# Editing a minibinder against a Nocardiaceae antitoxin protein

The target is an antitoxin Xre/MbcA/ParS-like toxin-binding domain-containing protein from Nocardiaceae.

Target sequence: MATSRQPDLDIAKRLILDSLVVVDSTEVARILAPTAAASTLSVAQKRRLAGELIGLPVGARPNYLYPLFQFDTGPHKIHDVVRHANRRLFVNEDPYGAASWWLTPTDMLDGNSPLEDLEAGQLTEIAVDNVIDHARQGM

Starting binder sequence: MEFTLETPEGSVHYEVEKDENNVDANGNSLYYLFVGFLNKDGEIVGEFAELIYAASFDEALAEAEKIIAEALQ

Computed backbone of the complex, before any changes:
Amino acid sequence: MATSRQPDLDIAKRLILDSLVVVDSTEVARILAPTAAASTLSVAQKRRLAGELIGLPVGARPNYLYPLFQFDTGPHKIHDVVRHANRRLFVNEDPYGAASWWLTPTDMLDGNSPLEDLEAGQLTEIAVDNVIDHARQGM
Amino acid sequence: MEFTLETPEGSVHYEVEKDENNVDANGNSLYYLFVGFLNKDGEIVGEFAELIYAASFDEALAEAEKIIAEALQ
């Protein structure tokens, strides 16, 4: 029944949110467009809709929270490898599933999660493709 | 182009932007609608985006305001 599955899904979403440092749309705009005079809301929304940025919906009329790891704050951009992975993961359609992918250890990365390799400066676009392709096809 | 609508609960900020490269099967242009709901303290309490196909910016804006009005019910 849908009711029994709804609580299990909510617990999984909570665990993902608790595992990540997140920021709202206003902070995303400060990171990506620090000199923009335009609407701060559209900066984050454009990147989320383009599939470049994970935005985690919270609540019934959702507000979106954005995992901070995605940003390379020095050059005011989304990490190139993050944009690549997020587009492959269809993050706009399944943002919590995509976040789980980033957090999940895999033998393809010697037991590290993609996030751990990203933070170590060791995650490449080729490695991302290998992990995704291995999990989805030819298994 | 950005707009603000004042409400008893706070405000609605919205933007309508044309995608110069997209036309649907009926010849209408694609417009993006970006919406944020802010409370009286200026905090974001909800946001969404919609695709609107319309023959002009003015028609897209009218549809956007209809969508926002329905969301506020």

Every structure and binding outcome here comes from computation, and none from experiment.

## Step 1: L5K and E47M

The starting design is the first template. Its Leu5 has no steady target contact, while its Glu47, on strand 4, hydrogen-bonds to target Ser25 and Gln45, rests against Gln45 and Tyr64, and pairs backbones with Pro62.

With L5K and E47M, predicted affinity falls sharply, and no reliable pose emerges. Methionine cannot replace glutamate's side-chain hydrogen bonds, a plausible cause, though L5K may contribute. Both edits are dropped.

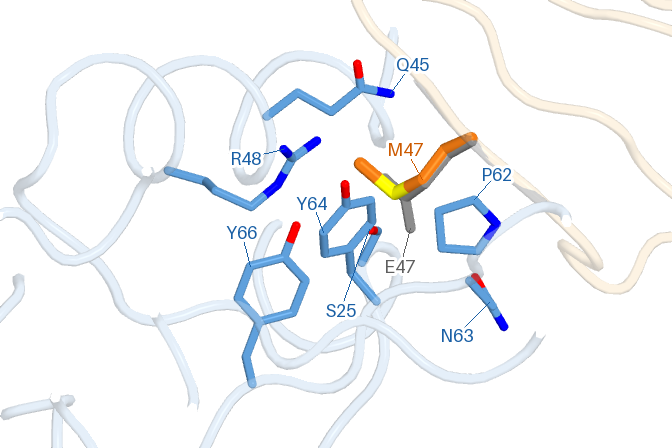
E47M laid onto the earlier design's pose, with the old side chain gray, the new one orange, and target residues including Ser25, Gln45 and Tyr64 blue. The close-ups each come from a single predicted structure, whose polar contacts are dashed; the description keeps to bonds found in a majority of the models.

## Step 2: F34N

Binder Phe34, on strand 3, lies against Ser42, Gln45, Lys46 and Leu49 of a target helix.

F34N ranks far lower and is discarded. The binder cannot be placed with confidence, probably because small, polar asparagine cannot cover the helix as a ring does.

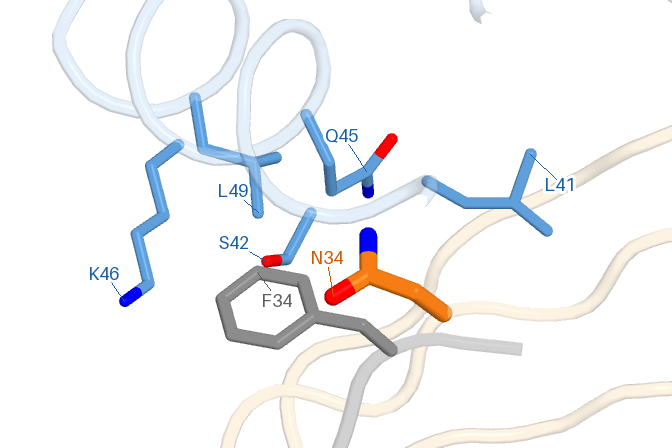
F34N beside target Ser42, Gln45, Lys46 and Leu49.

## Step 3: F37I

Farther along strand 3, binder Phe37 packs against target Arg61.

The F37I variant is predicted to bind better and becomes the template. Ile37 still meets Arg61, although hydrogen bonds from binder Glu47 to target Gln45 and from binder Ala71 to Arg61 disappear. A compact hydrophobic group may fit the arginine's aliphatic stem more easily.

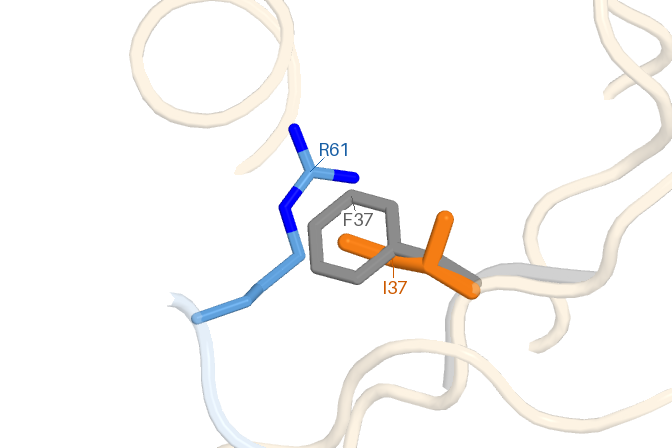
F37I beside target Arg61.

## Step 4: V35N and I37D

Binder Val35 hydrogen-bonds through its backbone to target Gln45, and binder Ile37 contacts target Arg61.

Together, V35N and I37D are expected to hurt binding badly and are not kept. The pose becomes uncertain. Both new residues suit strands poorly, so either could unsettle strand 3.

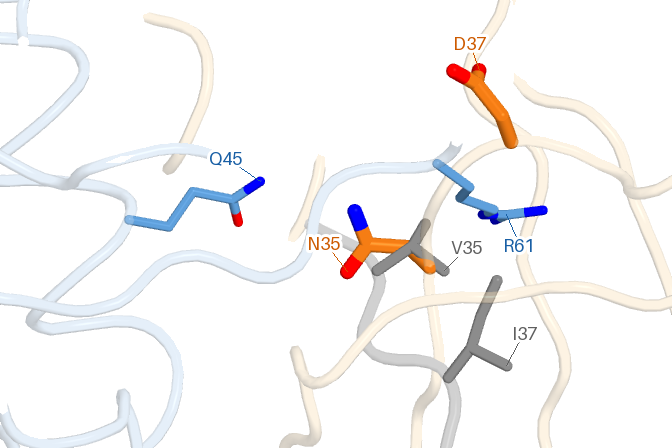
V35N and I37D with target Gln45 and Arg61.

## Step 5: I37F and L38V

Binder Ile37 sits against target Arg61, while binder Leu38 grazes target Leu41.

The variant with I37F and L38V ranks lower, so the template stands. Phe37 contacts Arg61, and Val38 has no steady partner. Undoing step 3 could explain this, though the shorter valine may also matter.

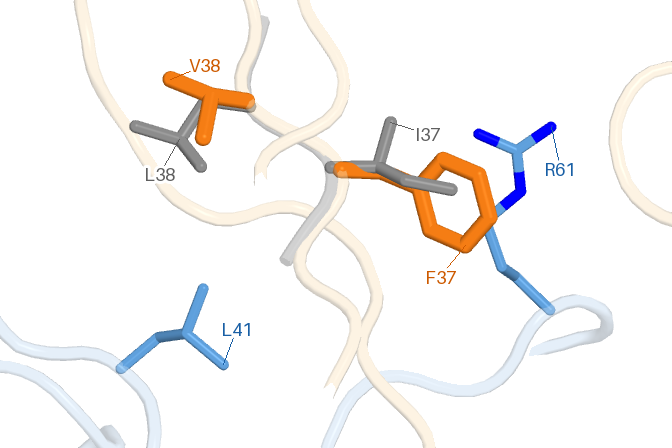
I37F and L38V with target Leu41 and Arg61.

## Step 6: I44V and E47S

Ile44, in a binder loop, leans on target Ser25 and Leu41. Binder Glu47 hydrogen-bonds to target Ser25 and Pro62 and touches Tyr64.

Predicted affinity falls steeply with I44V and E47S, and neither is retained. No dependable pose is found. Serine is probably too short to stand in for glutamate, but its effect cannot be separated from that of trimming Ile44.

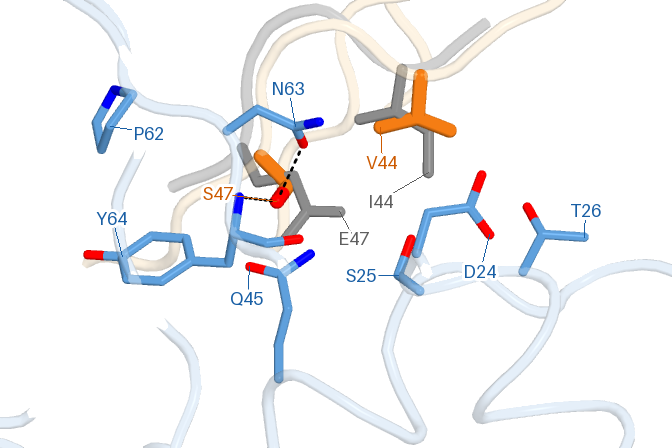
I44V and E47S near target Ser25, Pro62, Asn63 and Tyr64.

## Step 7: G36I

Binder Gly36, on strand 3, only brushes target Leu41.

G36I leaves predicted binding about level and is not adopted. Ile36 packs against target Leu41 and Gln45, binder His13 reaches Leu41, and the backbone of binder Phe48 hydrogen-bonds to Gln45. These added contacts do not explain the unchanged rank.

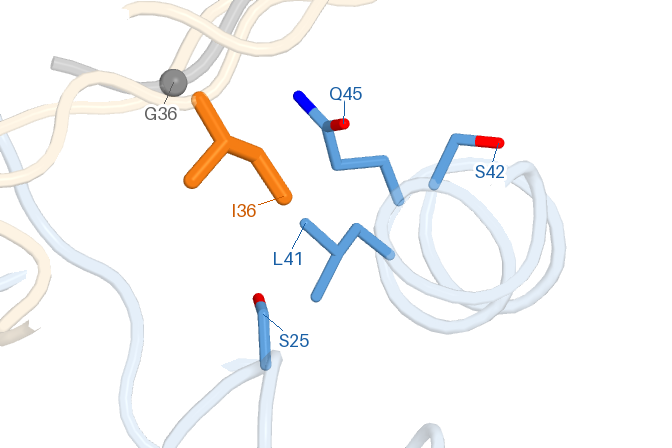
G36I among target Ser25, Leu41, Ser42 and Gln45.

## Step 8: I37Q and E47W

Binder Ile37 touches target Arg61, and binder Glu47 engages target Ser25, Pro62 and Tyr64.

Combining I37Q and E47W is predicted to diminish binding greatly, leaving no trustworthy pose, and both are dropped. Tryptophan may be too bulky for glutamate's polar site, and glutamine may suit position 37 less than a hydrophobic residue. Neither edit is isolated.

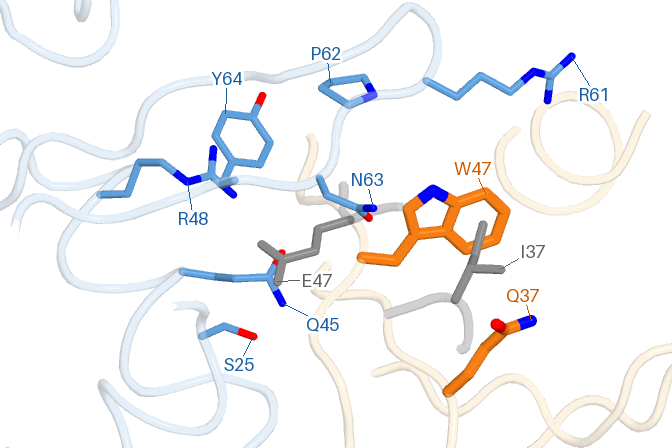
I37Q and E47W near target Ser25, Arg61, Pro62 and Tyr64.

## Step 9: F34Y and E65K

Binder Phe34 covers target Ser42, Gln45 and Lys46. Glu65, on the binder's helix, makes no lasting target contact.

With F34Y and E65K the design ranks higher, and both join the template. Tyr34 covers the same residues, while Lys65 also lacks a steady partner. Tyrosine's hydroxyl may suit this polar patch, but the charge reversal could act indirectly.

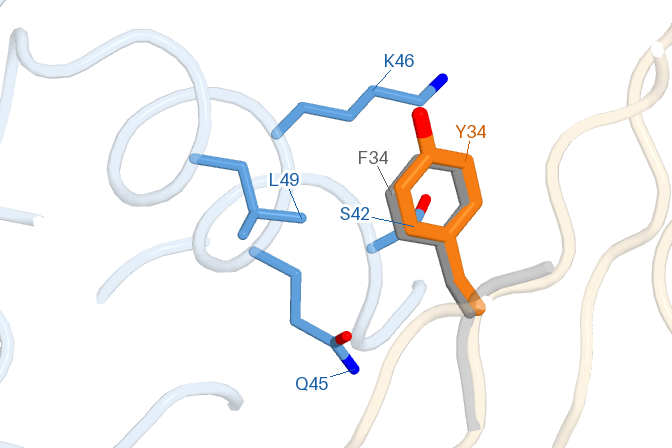
F34Y beside target Ser42, Gln45, Lys46 and Leu49.

## Step 10: G36I

In the Tyr34 template, binder Gly36 lightly touches target Leu41 and Gln45.

Here G36I is expected to hurt binding and is left out. Ile36 presses on both residues, and binder Glu2 and Phe48 gain hydrogen bonds to target Ser39 and Gln45, respectively. Binder Ile44 loses Leu41, so the new side chain may displace existing packing.

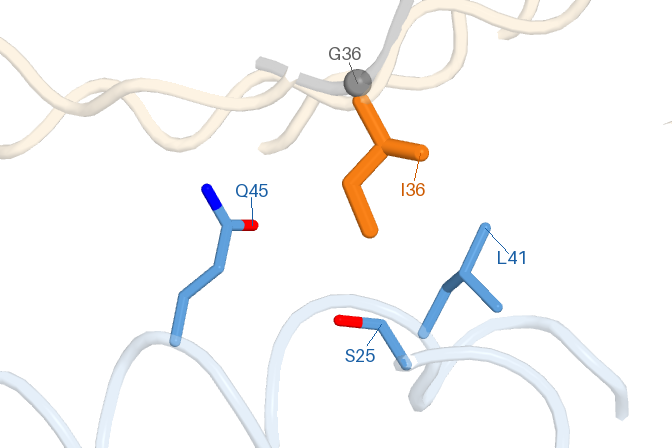
G36I with target Ser25, Leu41 and Gln45.

## Step 11: T4V and L38F

Binder Thr4, on strand 1, has no steady target contact, and binder Leu38 skims target Leu41.

Predicted affinity is about the same with T4V and L38F, so the template stays. Val4 finds no partner, and Phe38 grazes target Thr26. Gains elsewhere, including hydrogen bonds to target Ser39 and Asn63, may be offset as binder Ile44 loses packing and binder Glu15 loses its salt bridge to target Lys46.

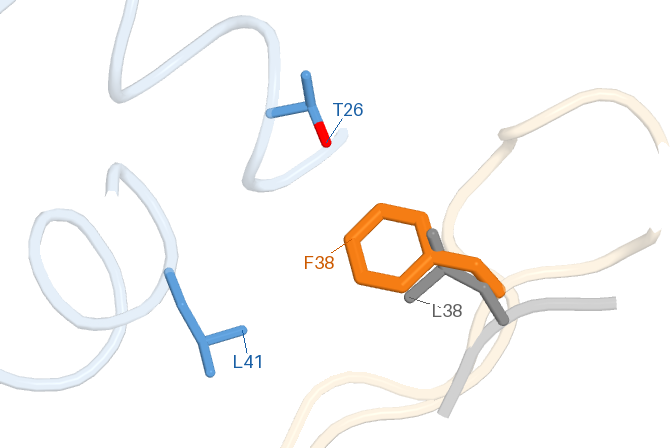
L38F with target Thr26 and Leu41.

## Step 12: G36I and A69E

Binder Gly36 makes glancing contact with target Leu41 and Gln45. Ala69, on the binder's helix, has no stable target partner.

The variant carrying G36I and A69E is predicted to bind worse and is set aside. Ile36 meets Leu41 and Gln45, Glu69 makes no steady contact, and binder Ile44 again loses Leu41. The resemblance to step 10 suggests that G36I could account for the decline.

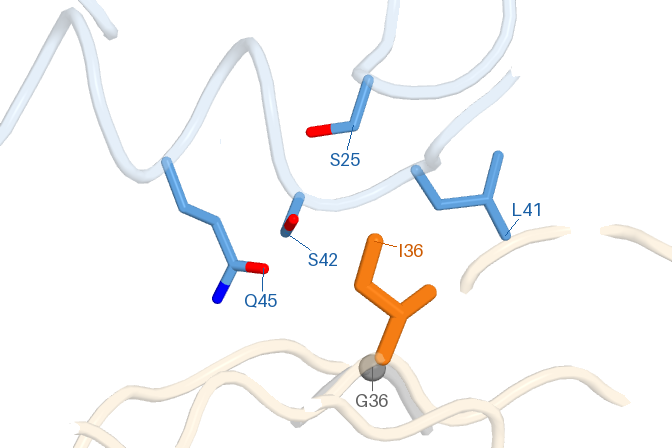
G36I near target Ser25, Leu41, Ser42 and Gln45.

## Step 13: G36I and L38F

Binder Gly36 and Leu38 both brush target Leu41, and Gly36 also grazes target Gln45.

Pairing G36I with L38F is predicted to boost binding, and both enter the template. Ile36 rests on Leu41, while Phe38 lightly touches target Thr26 and Leu41. Binder Ile44 trades Leu41 for target Asn63, and the backbone of binder Phe48 bonds to Gln45.

G36I alone ranks lower on the same template, and L38F with T4V makes little difference, so the edits appear to depend on each other. Perhaps Phe38 helps the Ile44 loop settle elsewhere once Ile36 occupies Leu41.

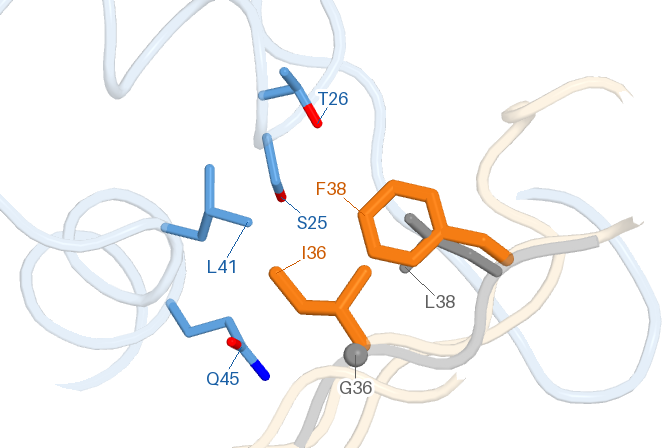
G36I and L38F with target Ser25, Thr26, Leu41 and Gln45.

## Step 14: T4V and Y34F

Binder Thr4 lacks a steady target contact, while binder Tyr34 lies across target Ser42, Gln45 and Lys46.

Predicted affinity falls with T4V and Y34F, and neither is kept. Phe34 has the same partners and Val4 gains none, so contacts do not explain the drop. Taken with step 9, it suggests that the hydroxyl is useful, although neither step changes position 34 alone.

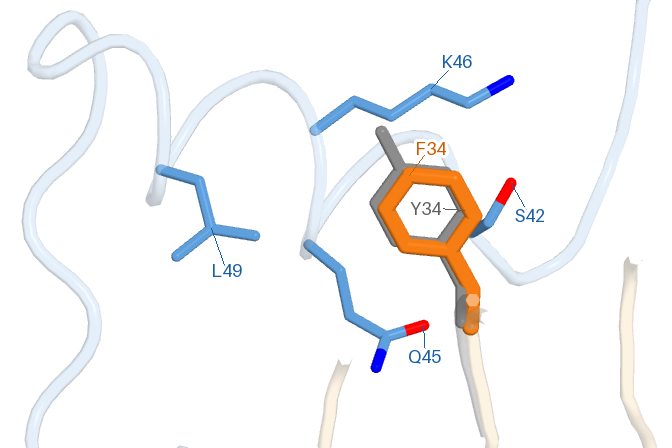
Y34F beside target Ser42, Gln45, Lys46 and Leu49.

## Step 15: E47D

Binder Glu47 hydrogen-bonds to target Ser25 and the Tyr64 backbone, pairs backbones with Pro62, and packs against Asn63 and Tyr64.

E47D ranks far lower and is rejected. Asp47 hydrogen-bonds to target Ser25 and Gln45, forms a salt bridge with Arg48 and touches Tyr64, but the bonds to the Pro62 and Tyr64 backbones are gone. Since the charge is unchanged, glutamate's extra reach seems to be what matters.

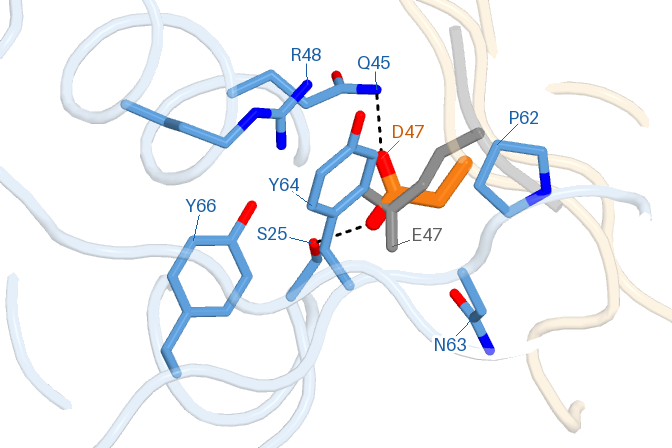
E47D among target Ser25, Gln45, Arg48, Pro62 and Tyr64.

## Step 16: I37W

In this template, binder Ile37 only just reaches target Arg61.

I37W is expected to hurt binding severely and is dropped. Trp37 packs against Arg61, but binder Ile44 loses target Asn63, and binder Glu47 loses its bond to the target's Tyr64 backbone. The large ring may push this stretch of the target away.

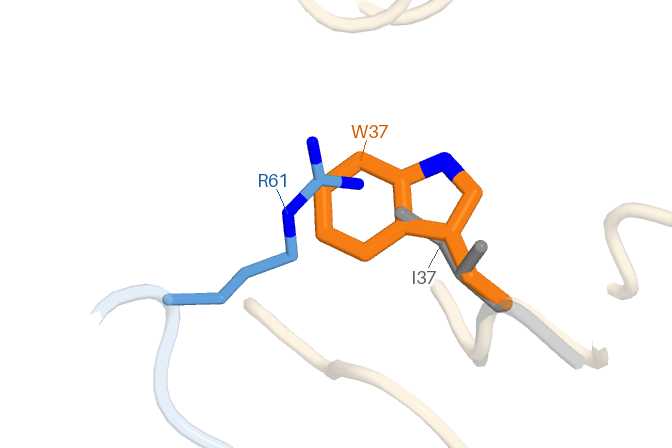
I37W beside target Arg61.

## The final design and what the target wants

The best design comes from step 13. It carries F34Y, G36I, F37I, L38F and E65K, ranks far higher than the start, and has a confidently predicted interface.

Final binder sequence: MEFTLETPEGSVHYEVEKDENNVDANGNSLYYLYVIIFNKDGEIVGEFAELIYAASFDEALAEAKKIIAEALQ

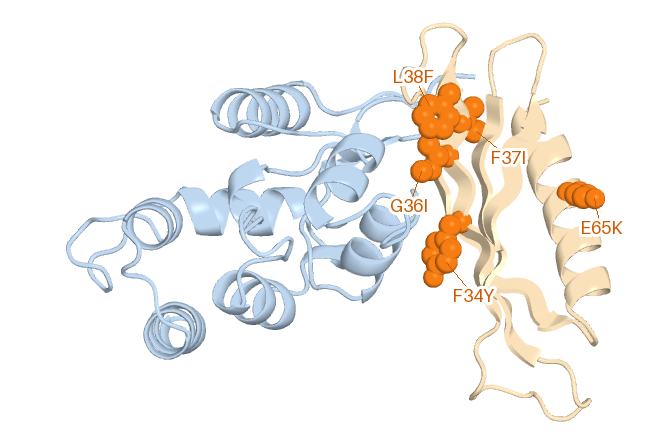
The final complex, with the target pale blue, the binder pale orange, and side chains that differ from the start as orange spheres.

The predictions favor an interface carried by binder strands 3 and 4. Position 47 calls for glutamate, long enough to link target Ser25 with the Pro62 to Tyr64 stretch. Position 34 calls for an aromatic ring, probably tyrosine, over target Ser42, Gln45 and Lys46. At position 37, compact, hydrophobic isoleucine fares best beside target Arg61. Binder Ile36, on target Leu41, is favored only in company with binder Phe38.

Around these, the modelled binder's Glu15 and Glu17 form salt bridges with target Lys46, its Val35 and Phe48 backbones bond to target Gln45, and its Ile44 rests on target Asp24, Ser25 and Asn63. None of these binder positions is edited alone.

The predictions argue against shortening binder Glu47, placing a small polar residue at 34, or putting a large ring at 37. Polar replacements at 35 and 37 also look unfavorable, though they appear only in paired edits. Added contacts are an unreliable guide to predicted affinity, especially when existing ones are lost in exchange.